The target, a putative toxin-antitoxin system antitoxin component (TIGR02293 family) from Rubrivivax: MSMMENRVRSEAAASAKSRRAPVRSASSTGDELLSRLLQADPSQEPGLLQRLDALSPLQTVTLVKTGVRAGWVPPLASSLGMSRDRLYATLGLPRATMERRLAKDEPLSAEQSSRVLGIARLIGQVQAMLDESGTPAGFDAGAWVGRWLGEPVPALGGRCPAELMDTAEGQMLVANLLARAQSGAYA

The starting design, an 89-residue minibinder: GKEILEEFMKELGKAAKEFLKKIQNMTPEERKKLDDKLLENEINFLKNETEKFIKENEDKLSDEEKEVAKKFLHKNISTQKTAFKLVKL

The two are predicted to dock like this:
Amino acid sequence: MSMMENRVRSEAAASAKSRRAPVRSASSTGDELLSRLLQADPSQEPGLLQRLDALSPLQTVTLVKTGVRAGWVPPLASSLGMSRDRLYATLGLPRATMERRLAKDEPLSAEQSSRVLGIARLIGQVQAMLDESGTPAGFDAGAWVGRWLGEPVPALGGRCPAELMDTAEGQMLVANLLARAQSGAYA
Amino acid sequence: GKEILEEFMKELGKAAKEFLKKIQNMTPEERKKLDDKLLENEINFLKNETEKFIKENEDKLSDEEKEVAKKFLHKNISTQKTAFKLVKL
């Protein structure tokens, strides 16, 4: 009996014993993620902001209106291989305001939150592509996005994607460009 | 055979991760020269190692264990293809 077969049997038995009453929300994974983004210590879960694909659109609106805590900005910048100053410039965010909110771990404004989430979503998009394709995960999605944003792209008329990240429309164009790479095998 | 299967999957996974790190760490100049042949060679390497493992251990592997090895190969190939496309962007 292989170890993988024994593990499957053990996990099935454990799952049956731990059955619970139905959850009150159909989006319990997204509710858990939202709660952790609002409450967890960013230094202990630095990649959490990159899992935005687990949030429903309504949960995302809630996060934006509540405000992304500024404490998520340093781990996001680190994941991208950027200084905080470079990240602010990329997103068109005012350095002084952002640093002031970071010092107190205050919520960002709705506008600032939307900008931060837009670039974090790109990392999650790349990670989802890799997760769908298989295992193991030996590819650094954050580092790839950080590099790619700074390189000229013919589909953007030779612009770097980073140049478009300071507006919602530009972020959508960049995300759509990236999504086309995922579907290229079907073209 | 579960012990030999696990050792095989560990070693194949390690080799696959090394390719992913190699292509991700390429310079812009190296990326401009990327050829589909590099990906094809990596995929053939993974396929050949898996076929060799199954053939050399045929009497020690159940049919189910052979299928696990083949599914693991397929997942690694899919990841290699996705990462290769990303690097070429």

The site on the target included a helix bearing V126, M129, L130 and S133, a loop from G134 to D140, and a second helix bearing W144 and R147, with E151, A181 and Q182 nearby. The binder met it mainly through helices 1 and 4. Below, positions up to 89 are the binder's and higher ones the target's, unless stated otherwise. All structures were computed, and every verdict on binding came from a prediction about the interface, with nothing measured.

The first round made the replacement T79→Y in helix 4, after which predicted affinity was higher. Threonine had only grazed the target. Tyrosine lay against L130, P136, A137 and F139 and hydrogen-bonded to the F139 backbone as the pose shifted. A large ring with a polar tip probably suited this mix of greasy side chains and exposed backbone. The variant became the current lead.

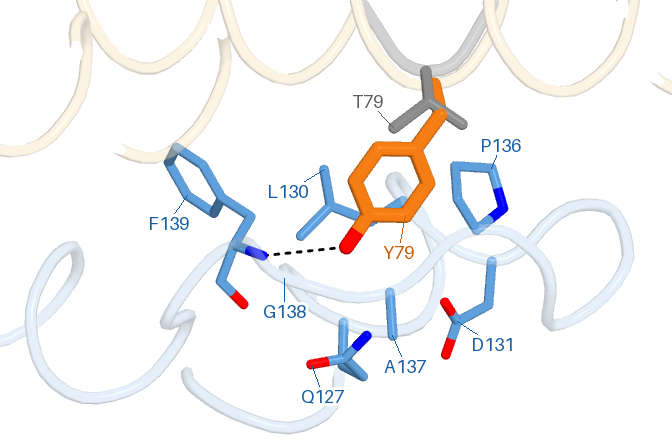
T79→Y, with the old side chain gray, the new one orange, and target residues including L130, P136 and F139 blue. Here and below, any dashes link polar atoms that lie close in one sampled model; the text follows the consensus of the predictions, so the two can differ.

When the binder took on Q24→W/R31→K/S78→R, the result was a large predicted loss of binding. In helix 1, tryptophan reached L130 and W144 but gave up glutamine's hydrogen bond to the D140 backbone. K31, in helix 2, kept the salt bridge to E151, and R78 merely brushed E132. Y79 lost its bond to F139 in the shifted pose, so the new bulk may have displaced a useful contact.

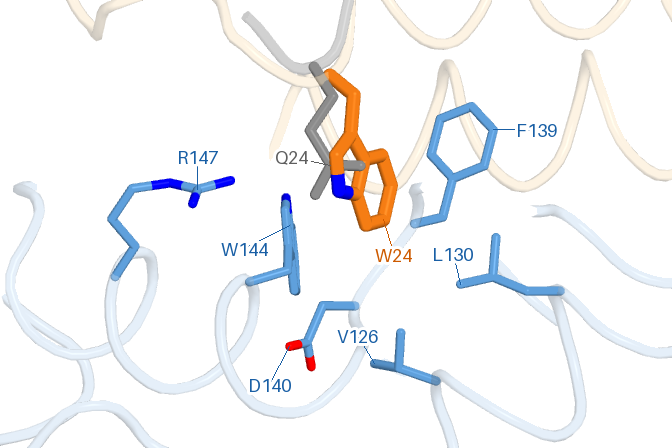
Q24→W beside target L130, F139, D140 and W144, with the old binder laid onto the new pose.

Carrying Y79→L/K85→P/L89→N, the binder was predicted to be severely impaired, and no reliable pose emerged. Y79's ring and hydroxyl were gone, as were the lysine that had bonded to Q182 and the terminal leucine that had rested on W144 and A181. Proline also tends to break helices. Any of these could have been responsible.

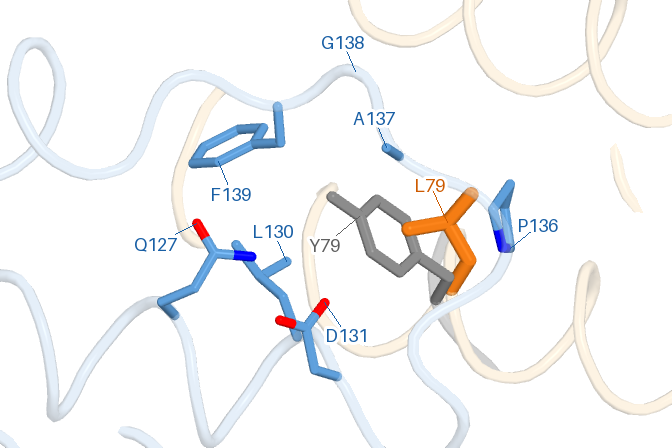
Y79→L laid onto the earlier pose, near target L130, P136 and F139.

The variant L86→I gave a loss in predicted affinity. This helix 4 leucine had sat against L130, F139, W144 and Q182, with its backbone hydrogen-bonded to W144. Isoleucine added V126 and M129 but lost Q182 and the hydrogen bond. Branching close to the backbone probably changed how the helix seated, even though the side chain was just as greasy.

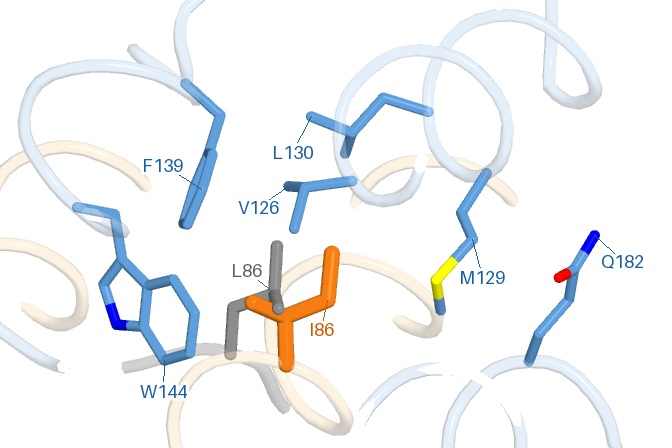
L86→I among target V126, M129, L130, F139, W144 and Q182.

After Y79→S/L86→M/L89→E, predicted affinity was far lower, with no trustworthy pose. Serine was too short to cover what tyrosine had, methionine reshaped the contact at 86, and glutamate put a charge where leucine had met W144 and A181. Weakened hydrophobic packing was a plausible cause, though the replacements could not be judged separately.

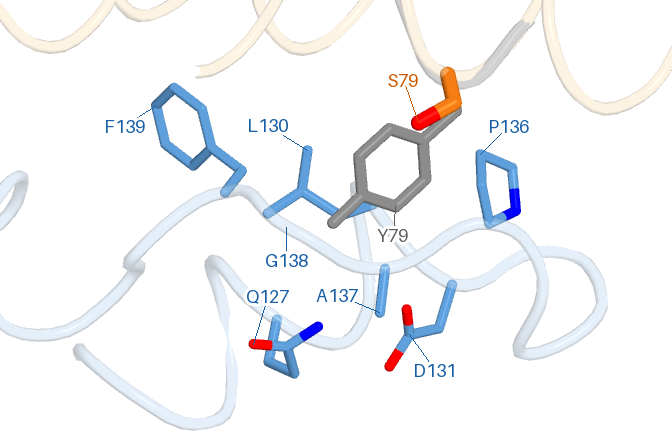
Y79→S laid onto the earlier pose, near target L130, P136 and F139.

Giving the binder P28→Q/K32→L/K75→E brought a predicted improvement. In helix 2, Q28 scarcely reached E151, and position 32 made no lasting contact before or after. In helix 4, K75 had skimmed S133 and T135, whereas glutamate settled against P136. The pose shifted and L86 gained V126. A closer fit along the loop may have helped, but the credit belonged to the set, which was carried forward as the current lead.

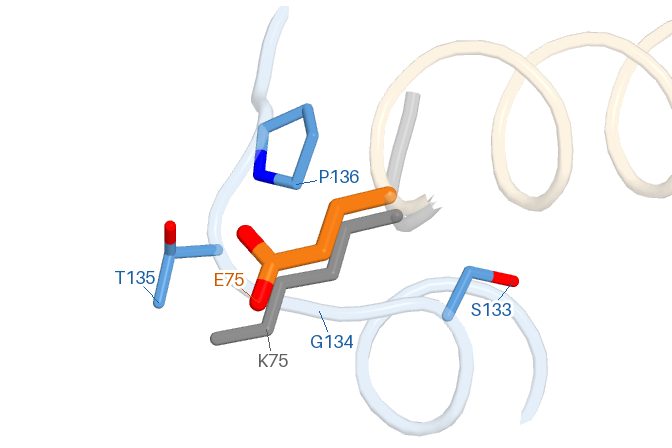
K75→E beside target S133, G134, T135 and P136.

Carrying L86→I, this new lead was impaired in predicted binding. Isoleucine again picked up M129 while losing Q182 and the backbone bond to W144. A new hydrogen bond from Q28 to the P152 backbone evidently did not compensate. The preference for leucine thus held in a second background.

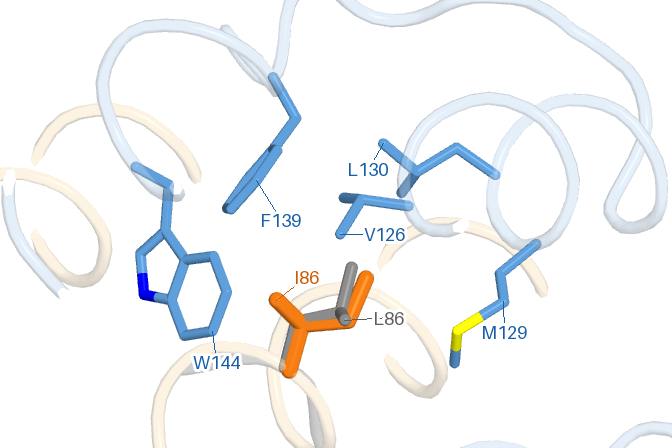
L86→I near target M129, F139 and W144, with the old binder laid onto the new pose.

The next round, M9→L/S78→G/L86→I, showed a drop in computed affinity. Position 9 had no stable contact either way. Glycine removed the serine's hydrogen bond to S133, and I86 again lacked the bond to W144. Since isoleucine alone had already been unfavorable, the cost of the glycine remained unclear.

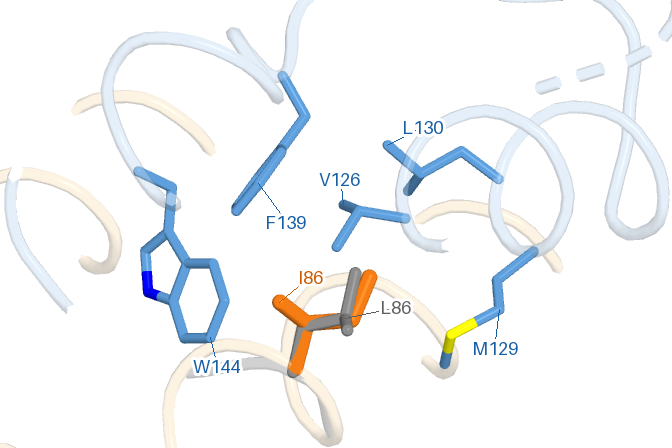
L86→I near target V126, L130 and W144, with the old binder laid onto the new pose.

After N76→S/S78→Y/V87→I, all in helix 4, affinity was predicted to be much lower. S76 only brushed P136, where asparagine had packed. Y78 touched S133 without serine's hydrogen bond, while I87 met F139 as valine had. Y79 also slipped off A137. The helix may have fitted less closely, although these modest changes did not fully explain so large a fall.

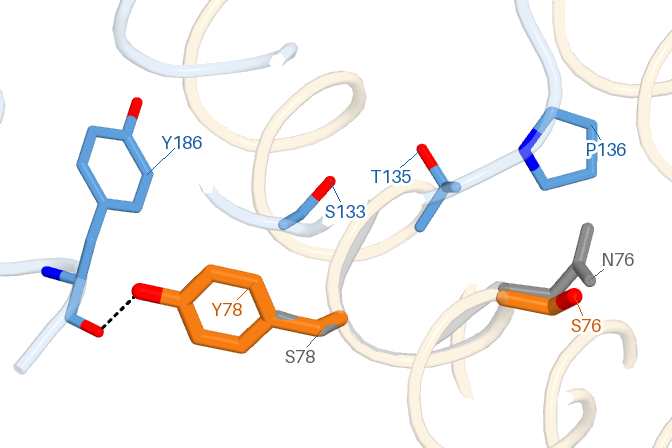
S78→Y/N76→S near target S133, T135 and P136, with the old binder laid onto the new pose.

With G13→Y in helix 1, the prediction was a loss of binding. Glycine had made no regular contact, and tyrosine reached P136 and A137. But the pose moved, taking L20 off G138 and N76 off P136. The added ring seemed to compete for a loop that the binder already held.

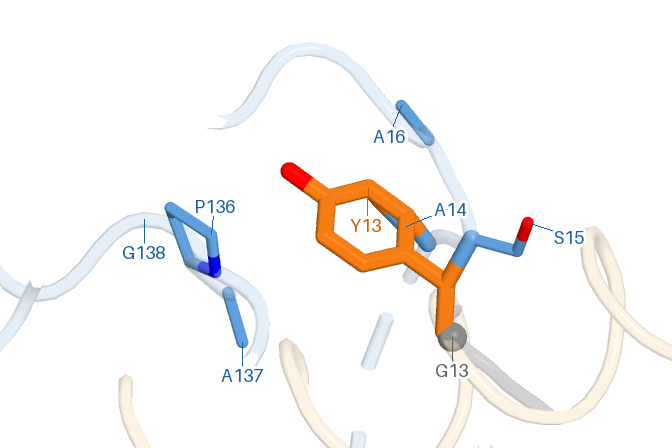
G13→Y near the target's A14, S15, A16, P136 and A137, with the old binder laid onto the new pose.

Carrying Q28→I/R31→K/L86→I, the binder was expected to bind less well than the current lead. I28 leaned on E151, and K31 kept the salt bridge while leaving the like-charged R147. I86 once more lost its bond to W144, which may have been enough to account for the result.

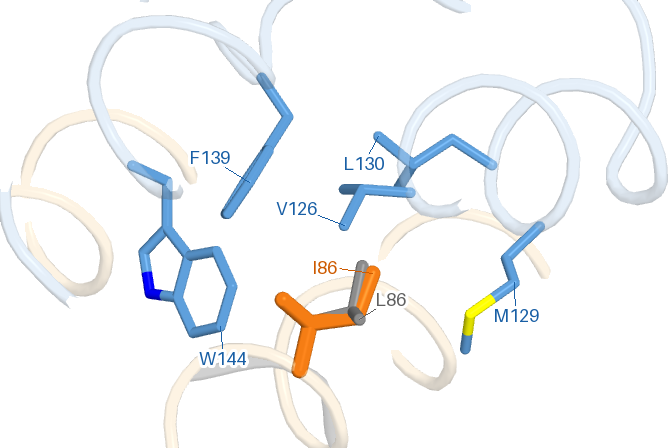
L86→I among target M129, L130, F139 and W144, with the old binder laid onto the new pose.

The variant K10→L/K17→E/L20→V, all in helix 1, yielded a gain in predicted affinity. Position 10 stayed clear of the target. E17 added G138 to the A137 contact that lysine had made, and V20 added F139 to leucine's contact with G138. K21 also reached G138, although V87 left F139. Shorter side chains perhaps let the helix lie closer to the loop, where glycine leaves room for a neighbor. These replacements were kept together in the current lead.

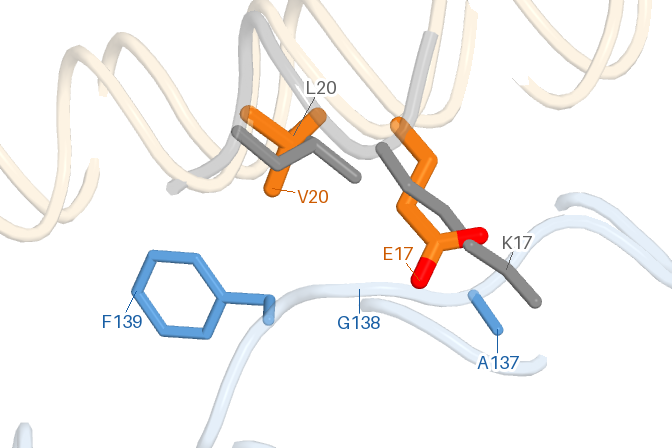
K17→E/L20→V beside target A137, G138 and F139.

After E17→L/E75→L/L86→F, predicted affinity was far lower and the binder could not be placed with confidence. In the current lead, E17 lay on A137 and G138, and E75 hydrogen-bonded to T135, which a leucine side chain cannot do. Phenylalanine may also have been too bulky for the space between V126, L130, F139 and W144.

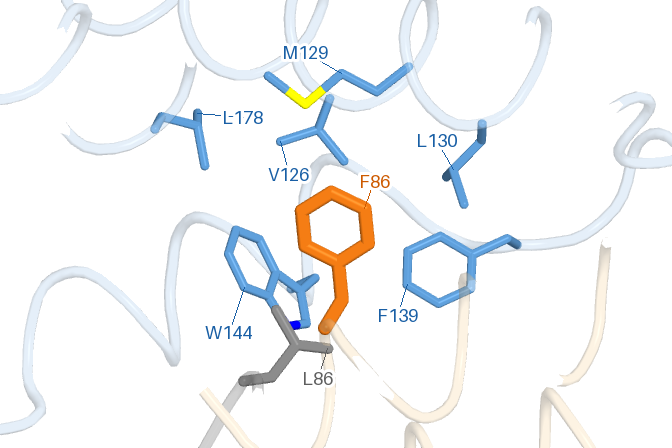
L86→F among target V126, L130, F139 and W144.

Introducing Q24→I/S78→Q/T82→L led to a large predicted loss, again without a dependable pose. Isoleucine could not reproduce Q24's bond to the D140 backbone. The other replacements enlarged the small residues that had bonded to S133 and nestled against M129 and L130. Lost polar contacts and crowding were both possible causes.

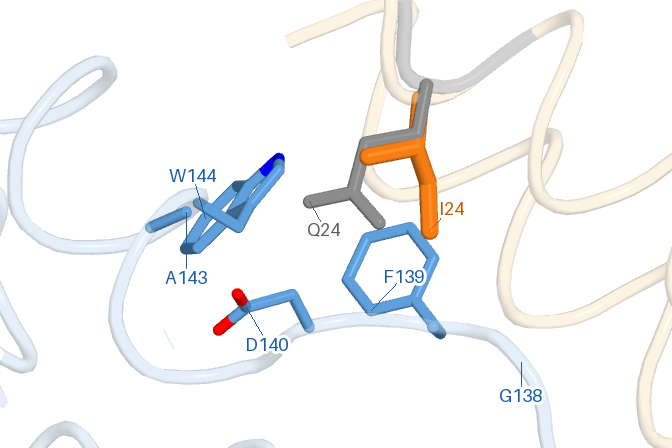
Q24→I laid onto the earlier pose, near target F139, D140 and W144.

Carrying Y79→R alone, the binder was greatly impaired in the prediction. Tyrosine had spanned L130, S133, P136, A137 and F139 and bonded to the backbones of G138 and F139. Arginine lay along G134, T135 and P136 instead, and E17, V20 and K21 all left G138. A flexible, charged chain apparently could not replace the ring, whose support seemed to extend to helix 1.

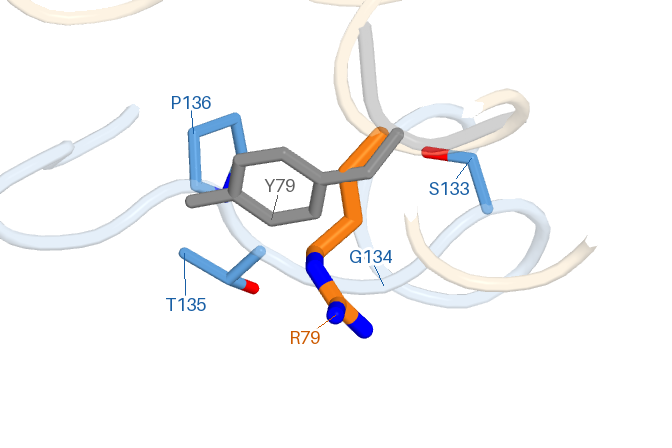
Y79→R beside target S133, G134, T135 and P136, with the old binder laid onto the new pose.

The variant E17→P/K21→R/L86→Q produced a steep fall in predicted affinity and a different pose altogether. Positions 17 and 21 left the loop for L177 and A155, respectively, and Q86 had no persistent contact. Proline in a helix and a polar amide facing a greasy patch were both likely liabilities.

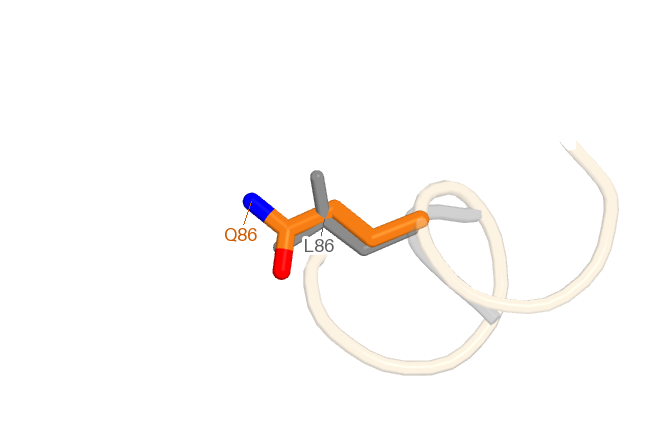
L86→Q with the old binder laid onto the new pose and no target residue close enough to draw.

The best design overall combined T79→Y, P28→Q/K32→L/K75→E and K10→L/K17→E/L20→V. It was predicted to bind far better than the start, with a confidently modelled interface.

Its sequence: GKEILEEFMLELGKAAEEFVKKIQNMTQEERLKLDDKLLENEINFLKNETEKFIKENEDKLSDEEKEVAKKFLHENISYQKTAFKLVKL

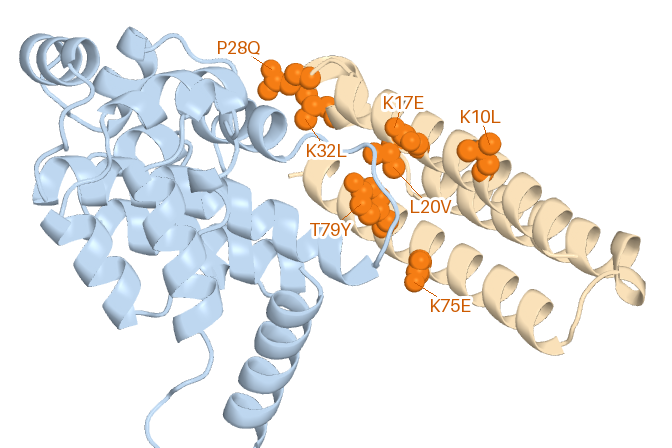
The final complex, with the target pale blue, the binder pale orange and the side chains that differ from the start as orange spheres.

The predictions favored an interface carried by helix 4, and single replacements gave the clearest evidence at two positions. At 79 they favored tyrosine, with its ring against L130 and P136 and its hydroxyl available to the loop backbone. At 86 they favored leucine, fitted among V126, L130, F139 and W144 with its backbone bond intact.

The remaining preferences rested on contacts and grouped replacements. The best models had small residues at 78 and 82, hydrogen-bonding side chains at 24, 75 and 78, and a hydrophobic residue at 89. E17, V20 and K21 lined the loop around G138, and a positive charge at 31 paired with E151. The predictions argued against isoleucine at 86, arginine at 79 and a bulky ring at 13, and less directly against helix prolines and polar residues facing the W144 patch. New contacts tended not to pay when they displaced the binder's existing hold on the target.